The target is a BLUF domain-containing protein from Alphaproteobacteria.

Target sequence: MLNYIIYYSFSRSEVSSIELEGILRKARDWNQAHEITGLLIYRFNKMFKRGNFLQIIEGPKNSILLAWERISADPRHHTITVLEDGNFVERNFSAWSMGLKNLDTEMLREVPGFININNDHFWSNPNNLKPTALELLRNFYDMG

Starting nanobody, numbered sequentially along the chain: EVQLVESGGGLVQAGGSLRLSCVASGITISKQMMAWYRQPPGNERDWVATIFRSLTFYADSVKGRFTVSRDNAKNTLYLQMNSLEPEDTATYYCWDFFTNIWGQGTLVTVSS

The predicted pose of the binder on its target:
């Protein structure tokens, strides 16, 4: 039995490519060590110069509780809202990955754990996601 | 200029119902992630409900009693509040995720 959490938040400031690489590398290492898989999407709003996070994480109950403690205390974001939590029978994700919207991803393309979620192949092959979770992630990615 | 204006608050007896409205201008709400929050007297703002296209989410304290919806033709977000309890007393705010703009709030007072 796997626990999951889906939440969204605002970044506290504009997040540079260097900062995003740091988030990706540190979160991937920590999540791998704690058997956490999932997807973090960072979406930049060019009009308002502000970013938003949406994340789903899945894993053992104790790992998810520890991860939530880290996420809730992280000063890089605010207005953190849990949209859904619960249980999965089996994993929806093979690893923990990070995707970006409305930013140049060229510098991150070779960083382990980065995925190009602009690719229609990613969205057309949703074998392991609940329909609601996939719809939420897609809606968040496609939001204006 | 983006503006959100709440209305429909007032005094209601416990067990009663109210429908709050949030009229938006300067944005088209049909594509937005929007939410209701409330601030009880002397407390912090608490999340109440979120709507995002066809998806809706609710705080545990309001599930089954409150319903968030919208009318795209009127560019208006609604919160239908049923089975109201004194702890629902708060100023209710509507919020647009994309712009991070809040309305001015509308006061709901639930008497016992």
């Amino acid at each position: 039995m796997l626990n999951y959490i889906i939440y969204y938040s605002f970044s506290r400031s504009e997040v540079s490519s260097i900062e995003l690489e740091g988030i990706l590398r540190k979160a991937r290492d920590w999540n791998q060590a704690h058997e956490i898989t999932g997807l973090l999407i960072y979406r930049f709003n060019k009009m308002f110069k502000r970013g938003n996070f949406l994340q789903i994480i899945e894993g053992p109950k104790n790992s998810i509780l520890l991860a939530w403690e880290r996420i809730s205390a992280d000063p890089r974001h605010h207005t953190i809202t849990v949209l859904e939590d619960g249980n999965f029978v089996e994993r929806n994700f093979s690893a923990w990955s990070m995707g970006l919207k409305n930013l140049d991803t060229e510098m991150l393309r070779e960083v382990p754990g980065f995925i190009n979620i602009n690719n229609d192949h990613f969205w057309s092959n949703p074998n392991n996601l609940k329909p609601t979770a996939l719809e939420l992630l897609r809606n968040f990615y496609d939001m204006g | 200029e983006v503006q959100l204006v709440e209305s429909g608050g007032g005094l209601v007896q416990a067990g009663g119902s109210l429908r709050l409205s949030c009229v938006a201008s300067g944005i088209t709400i049909s594509k937005q992630m929007m939410a209701w929050y409330r601030q009880p007297p002397g407390n912090e703002r608490d999340w109440v409900a979120t709507i995002f296209r066809s998806l809706t989410f609710y705080a545990d304290s309001v599930k089954g009693r409150f319903t968030v919806s919208r009318d795209n033709a009127k560019n208006t977000l609604y919160l239908q509040m049923n089975s109201l309890e004194p702890e629902d007393t708060a100023t209710y705010y509507c919020w647009d995720f994309f712009t991070n703009i809040w309305g001015q709030g509308t006061l709901v007072t639930v008497s016992s």

All structures and binding outcomes described here are computed predictions, and none has been measured.

## F97P+F98P

The CDR3 mutant F97P+F98P is inferior by the score to the starting design, which remains the current lead. In the lead, Phe97 rests against target Tyr8, Asn52, Phe140 and Met143, and the Phe98 backbone hydrogen-bonds to target Asn45. The mutant cannot be placed reliably, perhaps because the prolines remove two aromatic rings and constrain the loop.

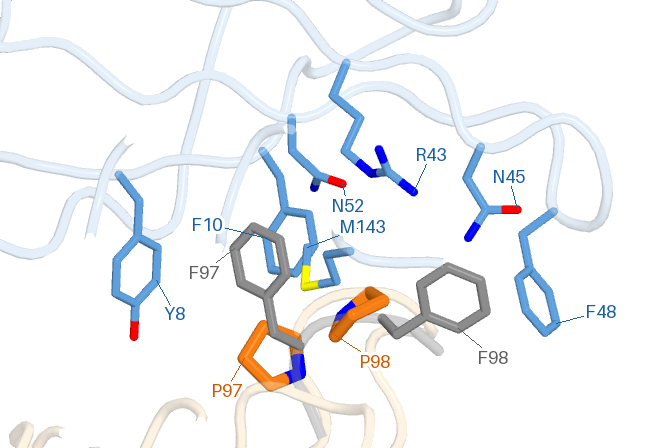
F97P+F98P overlaid on the earlier pose near target Tyr8, Asn45 and Asn52, with old side chains gray, new ones orange and target residues blue. These views use one predicted model apiece and draw its polar contacts as dashes; the text counts only contacts that most of the models share.

## K31V+N100V

K31V+N100V is about level with the current lead and is not retained. CDR1 position 31 grazes target Met143 as either lysine or valine, and CDR3 Val100 contacts target Phe10 as Asn100 does.

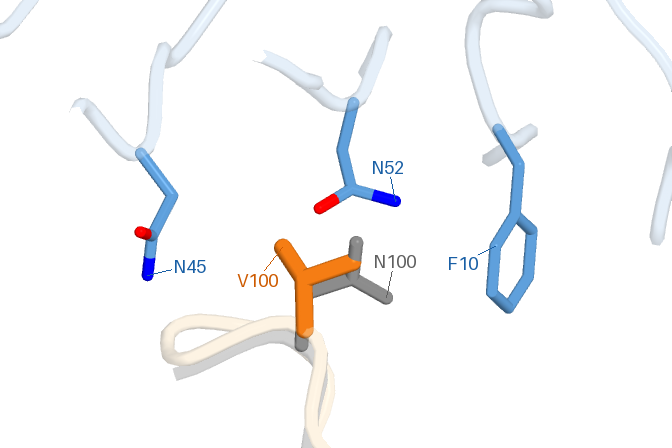
N100V near target Phe10, Asn45 and Asn52, with the old binder overlaid on the new pose.

## M33I+F97Y

By the score, M33I+F97Y is inferior. Binder Met33 in CDR1 and Phe97 both contact target Tyr8 in the lead, whereas the mutant's pose is uncertain. A branched isoleucine or an added hydroxyl may fit poorly against this ring.

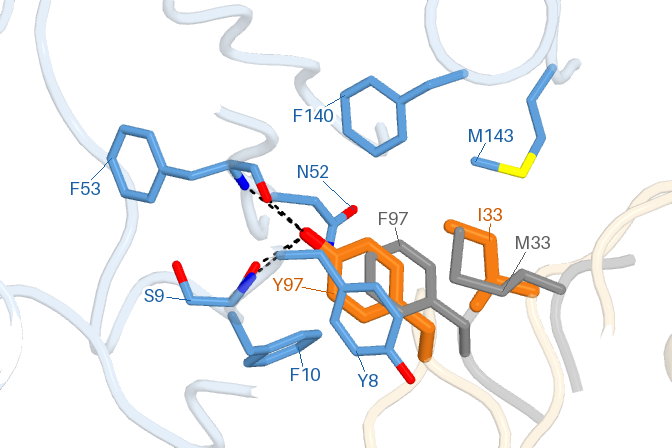
M33I+F97Y near target Tyr8, Phe10 and Phe140.

## F97E+N100S

F97E+N100S is also inferior, and no dependable pose emerges. Glutamate would put a charge into the largely nonpolar surroundings of binder Phe97, while serine offers target Phe10 less surface than Asn100.

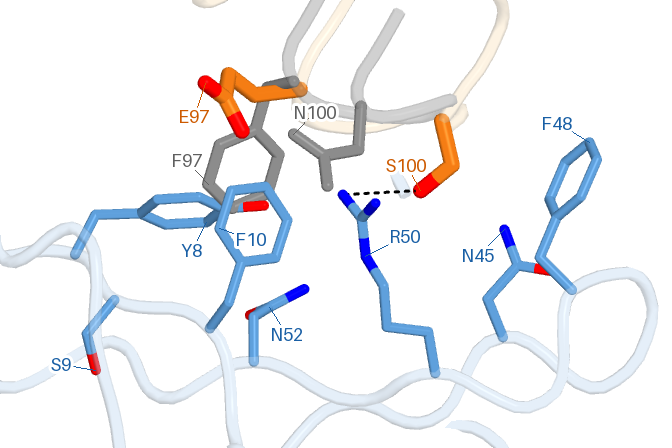
F97E+N100S near target Tyr8, Phe10 and Asn52.

## M33Y+F52M

The M33Y+F52M mutant is inferior, with an unresolved binding mode. In the lead, CDR2 Phe52 covers target Leu136, Asn139, Phe140 and Met143. Flexible methionine may cover this patch less well, or Tyr33 may crowd target Tyr8.

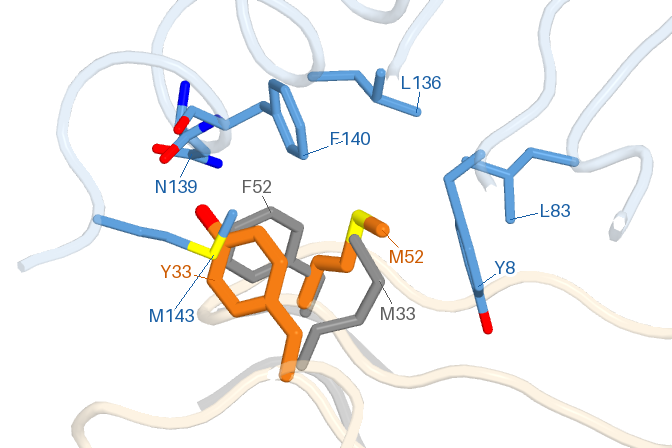
M33Y+F52M near target Tyr8, Leu136 and Phe140.

## K31N+N100D

K31N+N100D is far superior by the score and becomes the current lead. Binder Asp100 keeps the contact with target Phe10 and adds a salt bridge to target Arg50, which neutral asparagine cannot form. Binder Asn31 still only brushes target Met143. The charge pair is the likelier explanation, although neither substitution is tested alone.

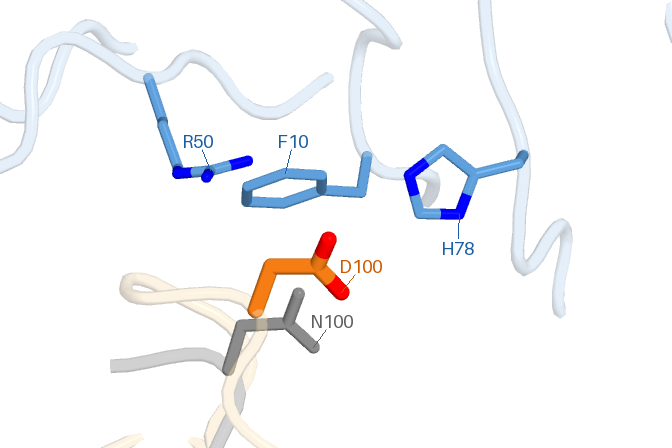
N100D near target Phe10, Arg50 and His78.

## R53I+T56I

In CDR2, R53I+T56I is far inferior and gives no reliable pose. Isoleucine cannot reproduce the hydrogen bond from binder Arg53 to target Asn139, while binder Thr56 has no persistent target contact to lose. The contacts do not establish which substitution is responsible.

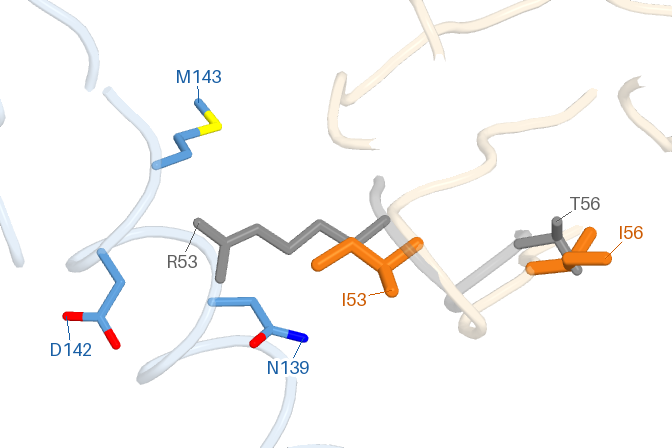
R53I+T56I near target Asn139, Asp142 and Met143.

## F52W+D100E

The score rates F52W+D100E far inferior, and its placement is uncertain. Both substitutions keep the chemical class but add size. Tryptophan may overfill the site of binder Phe52, and glutamate may misplace the charge that meets target Arg50.

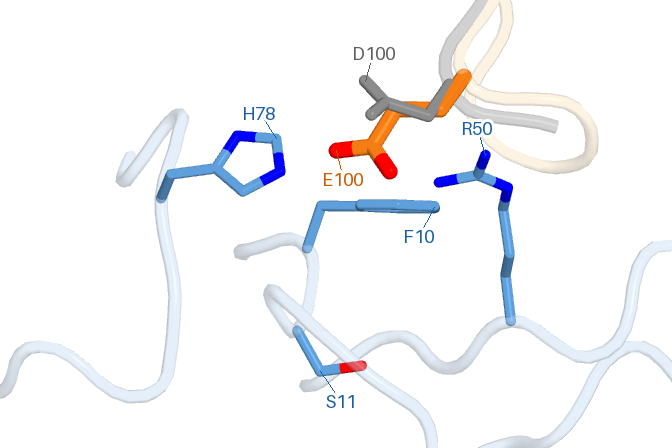
D100E overlaid on the earlier pose near target Phe10, Arg50 and His78.

## T99L+D100T

T99L+D100T is far inferior, again without a trustworthy pose. Thr100 lacks the charge needed to pair with target Arg50, and leucine adds bulk where CDR3 Thr99 lies against target Phe48.

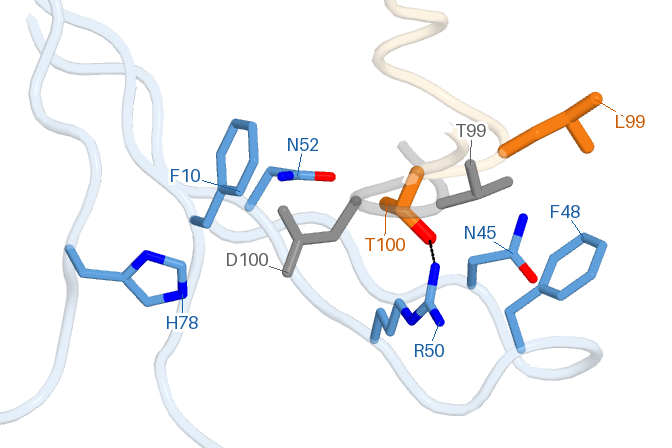
T99L+D100T near target Phe10, Phe48 and Arg50.

## F52W+T99R

Relative to the current lead, F52W+T99R is far inferior and cannot be positioned with confidence. Binder Asp100 is intact this time, so a second failure with Trp52 suggests a size limit near target Leu136 and Phe140. However, Arg99 could also be repelled by target Arg50.

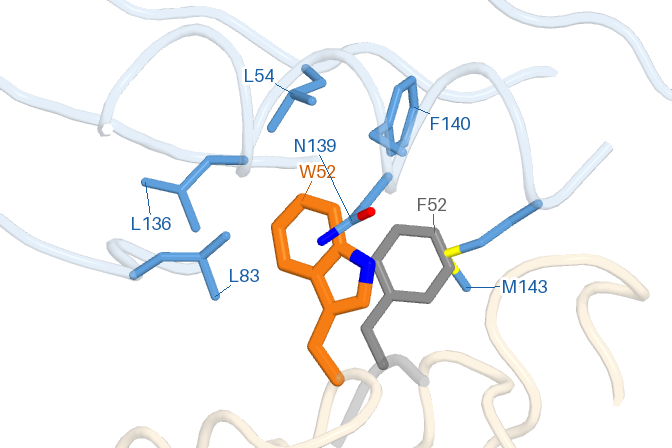
F52W near target Leu136, Asn139, Phe140 and Met143.

## F97Q+D100M

F97Q+D100M is far inferior by the score. In the current lead, Phe97 contacts target Tyr8, Ser9, Asn52 and Phe140 and makes a backbone hydrogen bond to Asn52; Gln97 keeps only the Phe140 contact. Binder Met100 lies along target Arg50, Gly51 and Asn52 with a backbone hydrogen bond to Arg50, but its new contacts apparently cannot offset the loss of the ring and the salt bridge.

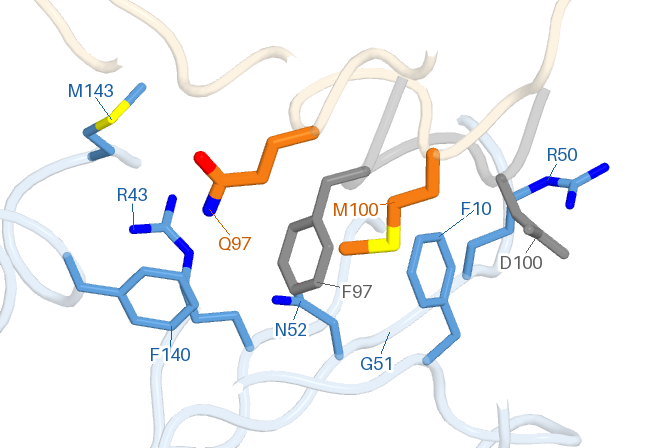
F97Q+D100M near target Arg50, Asn52 and Phe140.

## F97S+F98L

The outcome for F97S+F98L is far inferior. Binder Ser97 only skims target Asn52 and Met143. Leu98 makes a backbone hydrogen bond to target Asn45 but gives up the packing of Phe98 against target Arg43, Asn52, Phe140 and Met143. The smaller side chains probably leave this surface underfilled.

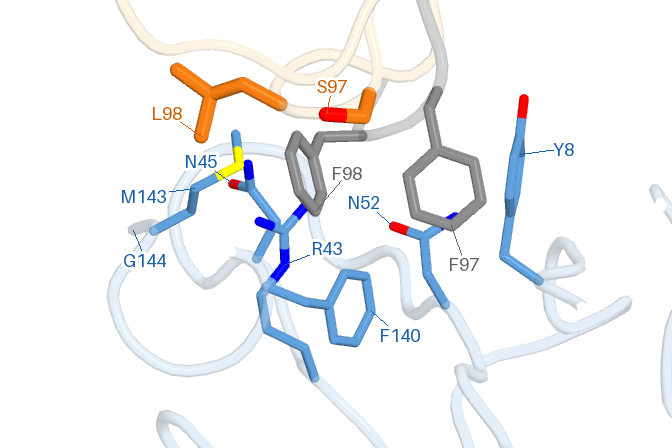
F97S+F98L near target Tyr8, Arg43, Asn45 and Phe140.

## F57T+F97Y

F57T+F97Y proves far inferior, with no well-defined pose. Threonine probably cannot span target Leu83 and Leu136 as CDR2 Phe57 does. Tyr97 appears in a second losing mutant, suggesting that its hydroxyl is unwelcome, though it is never isolated.

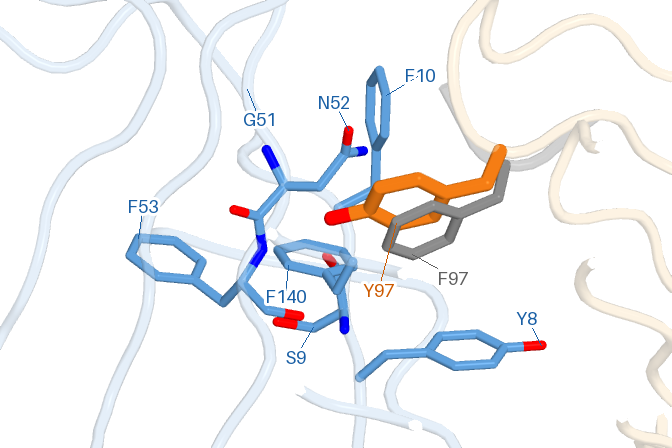
F97Y overlaid on the earlier pose near target Tyr8, Phe10 and Asn52.

## R53I+W95T

By the score, R53I+W95T is far superior, and it becomes the current lead. Binder Ile53 trades the hydrogen bond to target Asn139 for packing against Asn139 and Met143. In CDR3, Trp95 contacts target Tyr8, Phe10 and Thr79, whereas Thr95 just reaches Phe10.

Removing this bulk may let the binder settle differently: its Asn31, Met33 and Ile101 gain contacts with target Met143, Phe140 and Phe48, respectively, while its Phe57 leaves target Leu136. Since R53I also occurs in a losing mutant, its effect may depend on the accompanying substitution, and neither change can take sole credit.

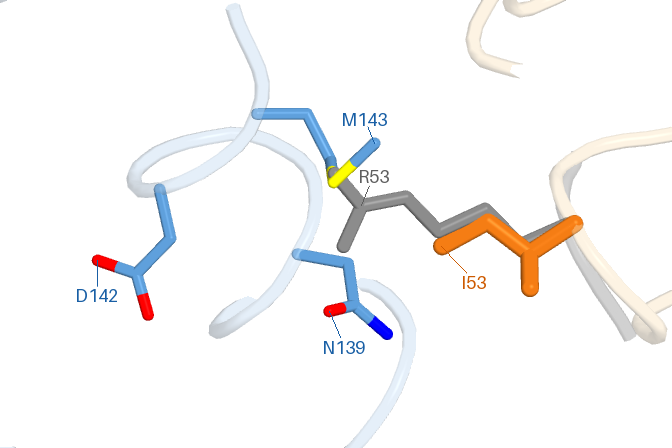
R53I near target Asn139, Asp142 and Met143.

## F57L+T99D

F57L+T99D is far inferior to this new lead, and its pose is unreliable. Leucine offers target Leu83 less surface than binder Phe57, and Asp99 would place a charge against the nonpolar ring of target Phe48.

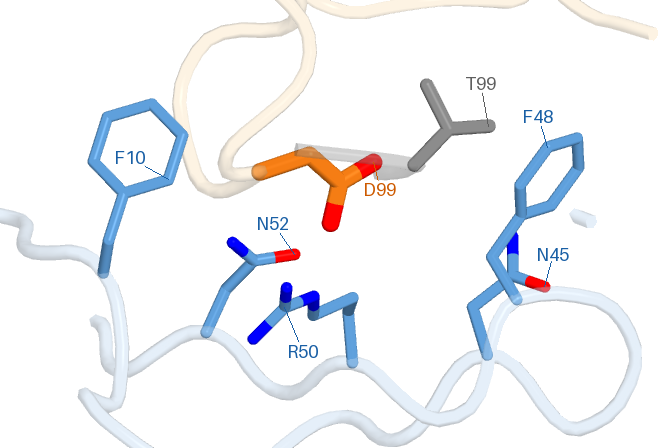
T99D overlaid on the earlier pose near target Asn45, Phe48 and Arg50.

## I27L+F97W

The score finds I27L+F97W far inferior. Binder Trp97 keeps the contacts with target Tyr8 and Phe10 and the backbone bond to Asn52, and adds packing on Asn52 and Phe140. CDR1 Leu27 loses a marginal contact with target Phe48. The larger ring may displace its neighbors, since binder Thr50 no longer packs against target Tyr8 and Phe98 loses its backbone bond to target Asn45.

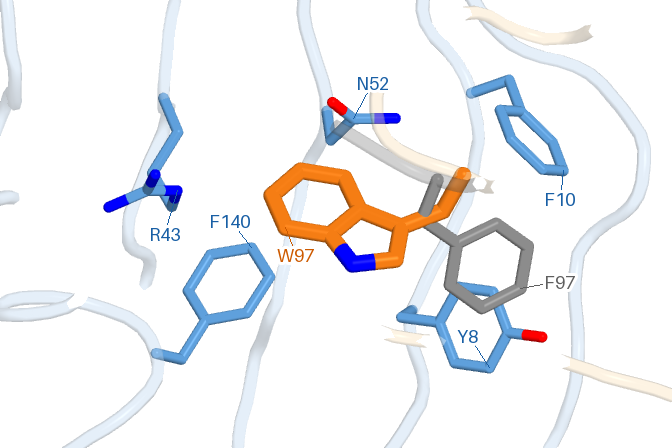
F97W near target Tyr8, Phe10, Asn52 and Phe140.

## L55M+F57R

With L55M+F57R, the design is far inferior and has no dependable placement. In the lead, CDR2 Leu55 sits against target Thr132, Glu135 and Leu136, and Phe57 against target Leu83. Flexible methionine and charged arginine may suit this leucine patch less well.

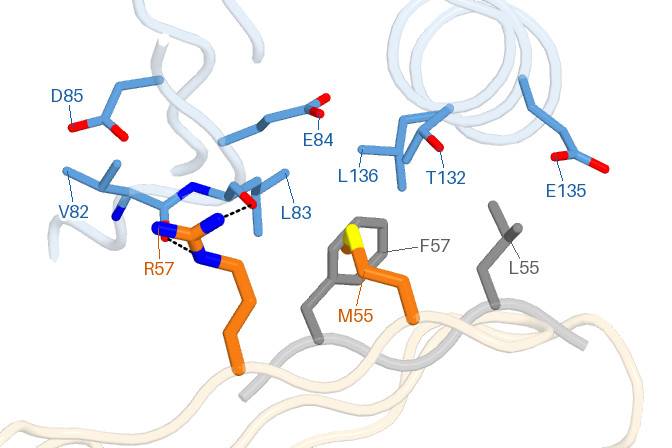
L55M+F57R near target Leu83, Thr132, Glu135 and Leu136.

## F52D+F98M

F52D+F98M is far inferior by the score. Of the four target residues under binder Phe52, Asp52 retains only Leu136, consistent with a small, charged group suiting this patch poorly. Binder Met98 contacts target Arg43 and Asn45 but loses Phe140 and the backbone bond to Asn45. The salt bridge from binder Asp100 to target Arg50 also disappears.

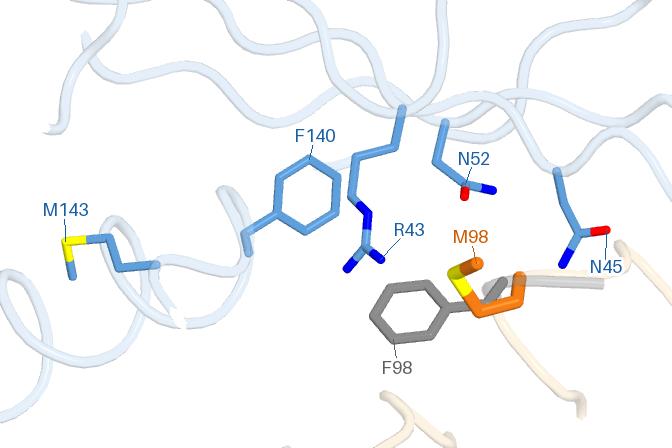
F98M near target Arg43, Asn45 and Phe140.

## What the predictions favor

The best design carries K31N+R53I+W95T+N100D. It is far superior to the start by the score, and its interface is predicted with confidence.

Final sequence: EVQLVESGGGLVQAGGSLRLSCVASGITISNQMMAWYRQPPGNERDWVATIFISLTFYADSVKGRFTVSRDNAKNTLYLQMNSLEPEDTATYYCTDFFTDIWGQGTLVTVSS

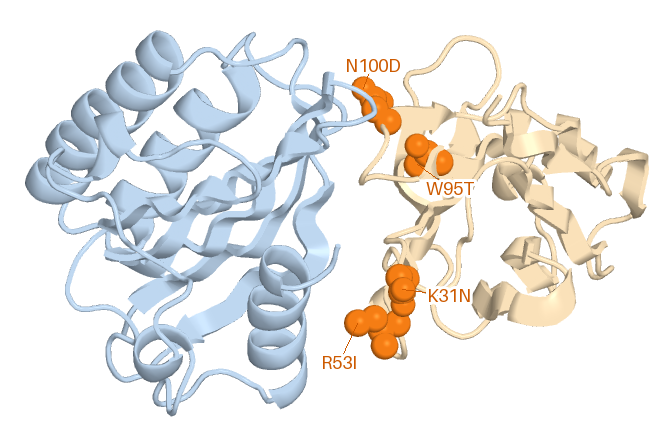
The final complex, with the target pale blue, the binder pale orange and side chains that differ from the start as orange spheres.

Because all substitutions come in pairs, preferences at single positions are inferences. The predictions favor a core of binder phenylalanines: Phe52 on the target's Leu136–Met143 surface, Phe57 on Leu83, Phe97 on Tyr8 and Phe10, and Phe98 on Arg43 and Phe140. Backbone hydrogen bonds from binder positions 97 and 98 to target Asn52 and Asn45 accompany this packing.

Around that core, the predictions favor binder Asp100 opposite target Arg50, and nonpolar Ile53 together with small Thr95. Binder Met33, Leu55 and Thr99 are best kept against target Tyr8, Leu136 and Phe48, respectively, while position 31 appears tolerant. Changes to avoid are prolines at 97 and 98, charges facing the nonpolar patches, and replacement of the core phenylalanines, even by larger aromatic residues that add contacts.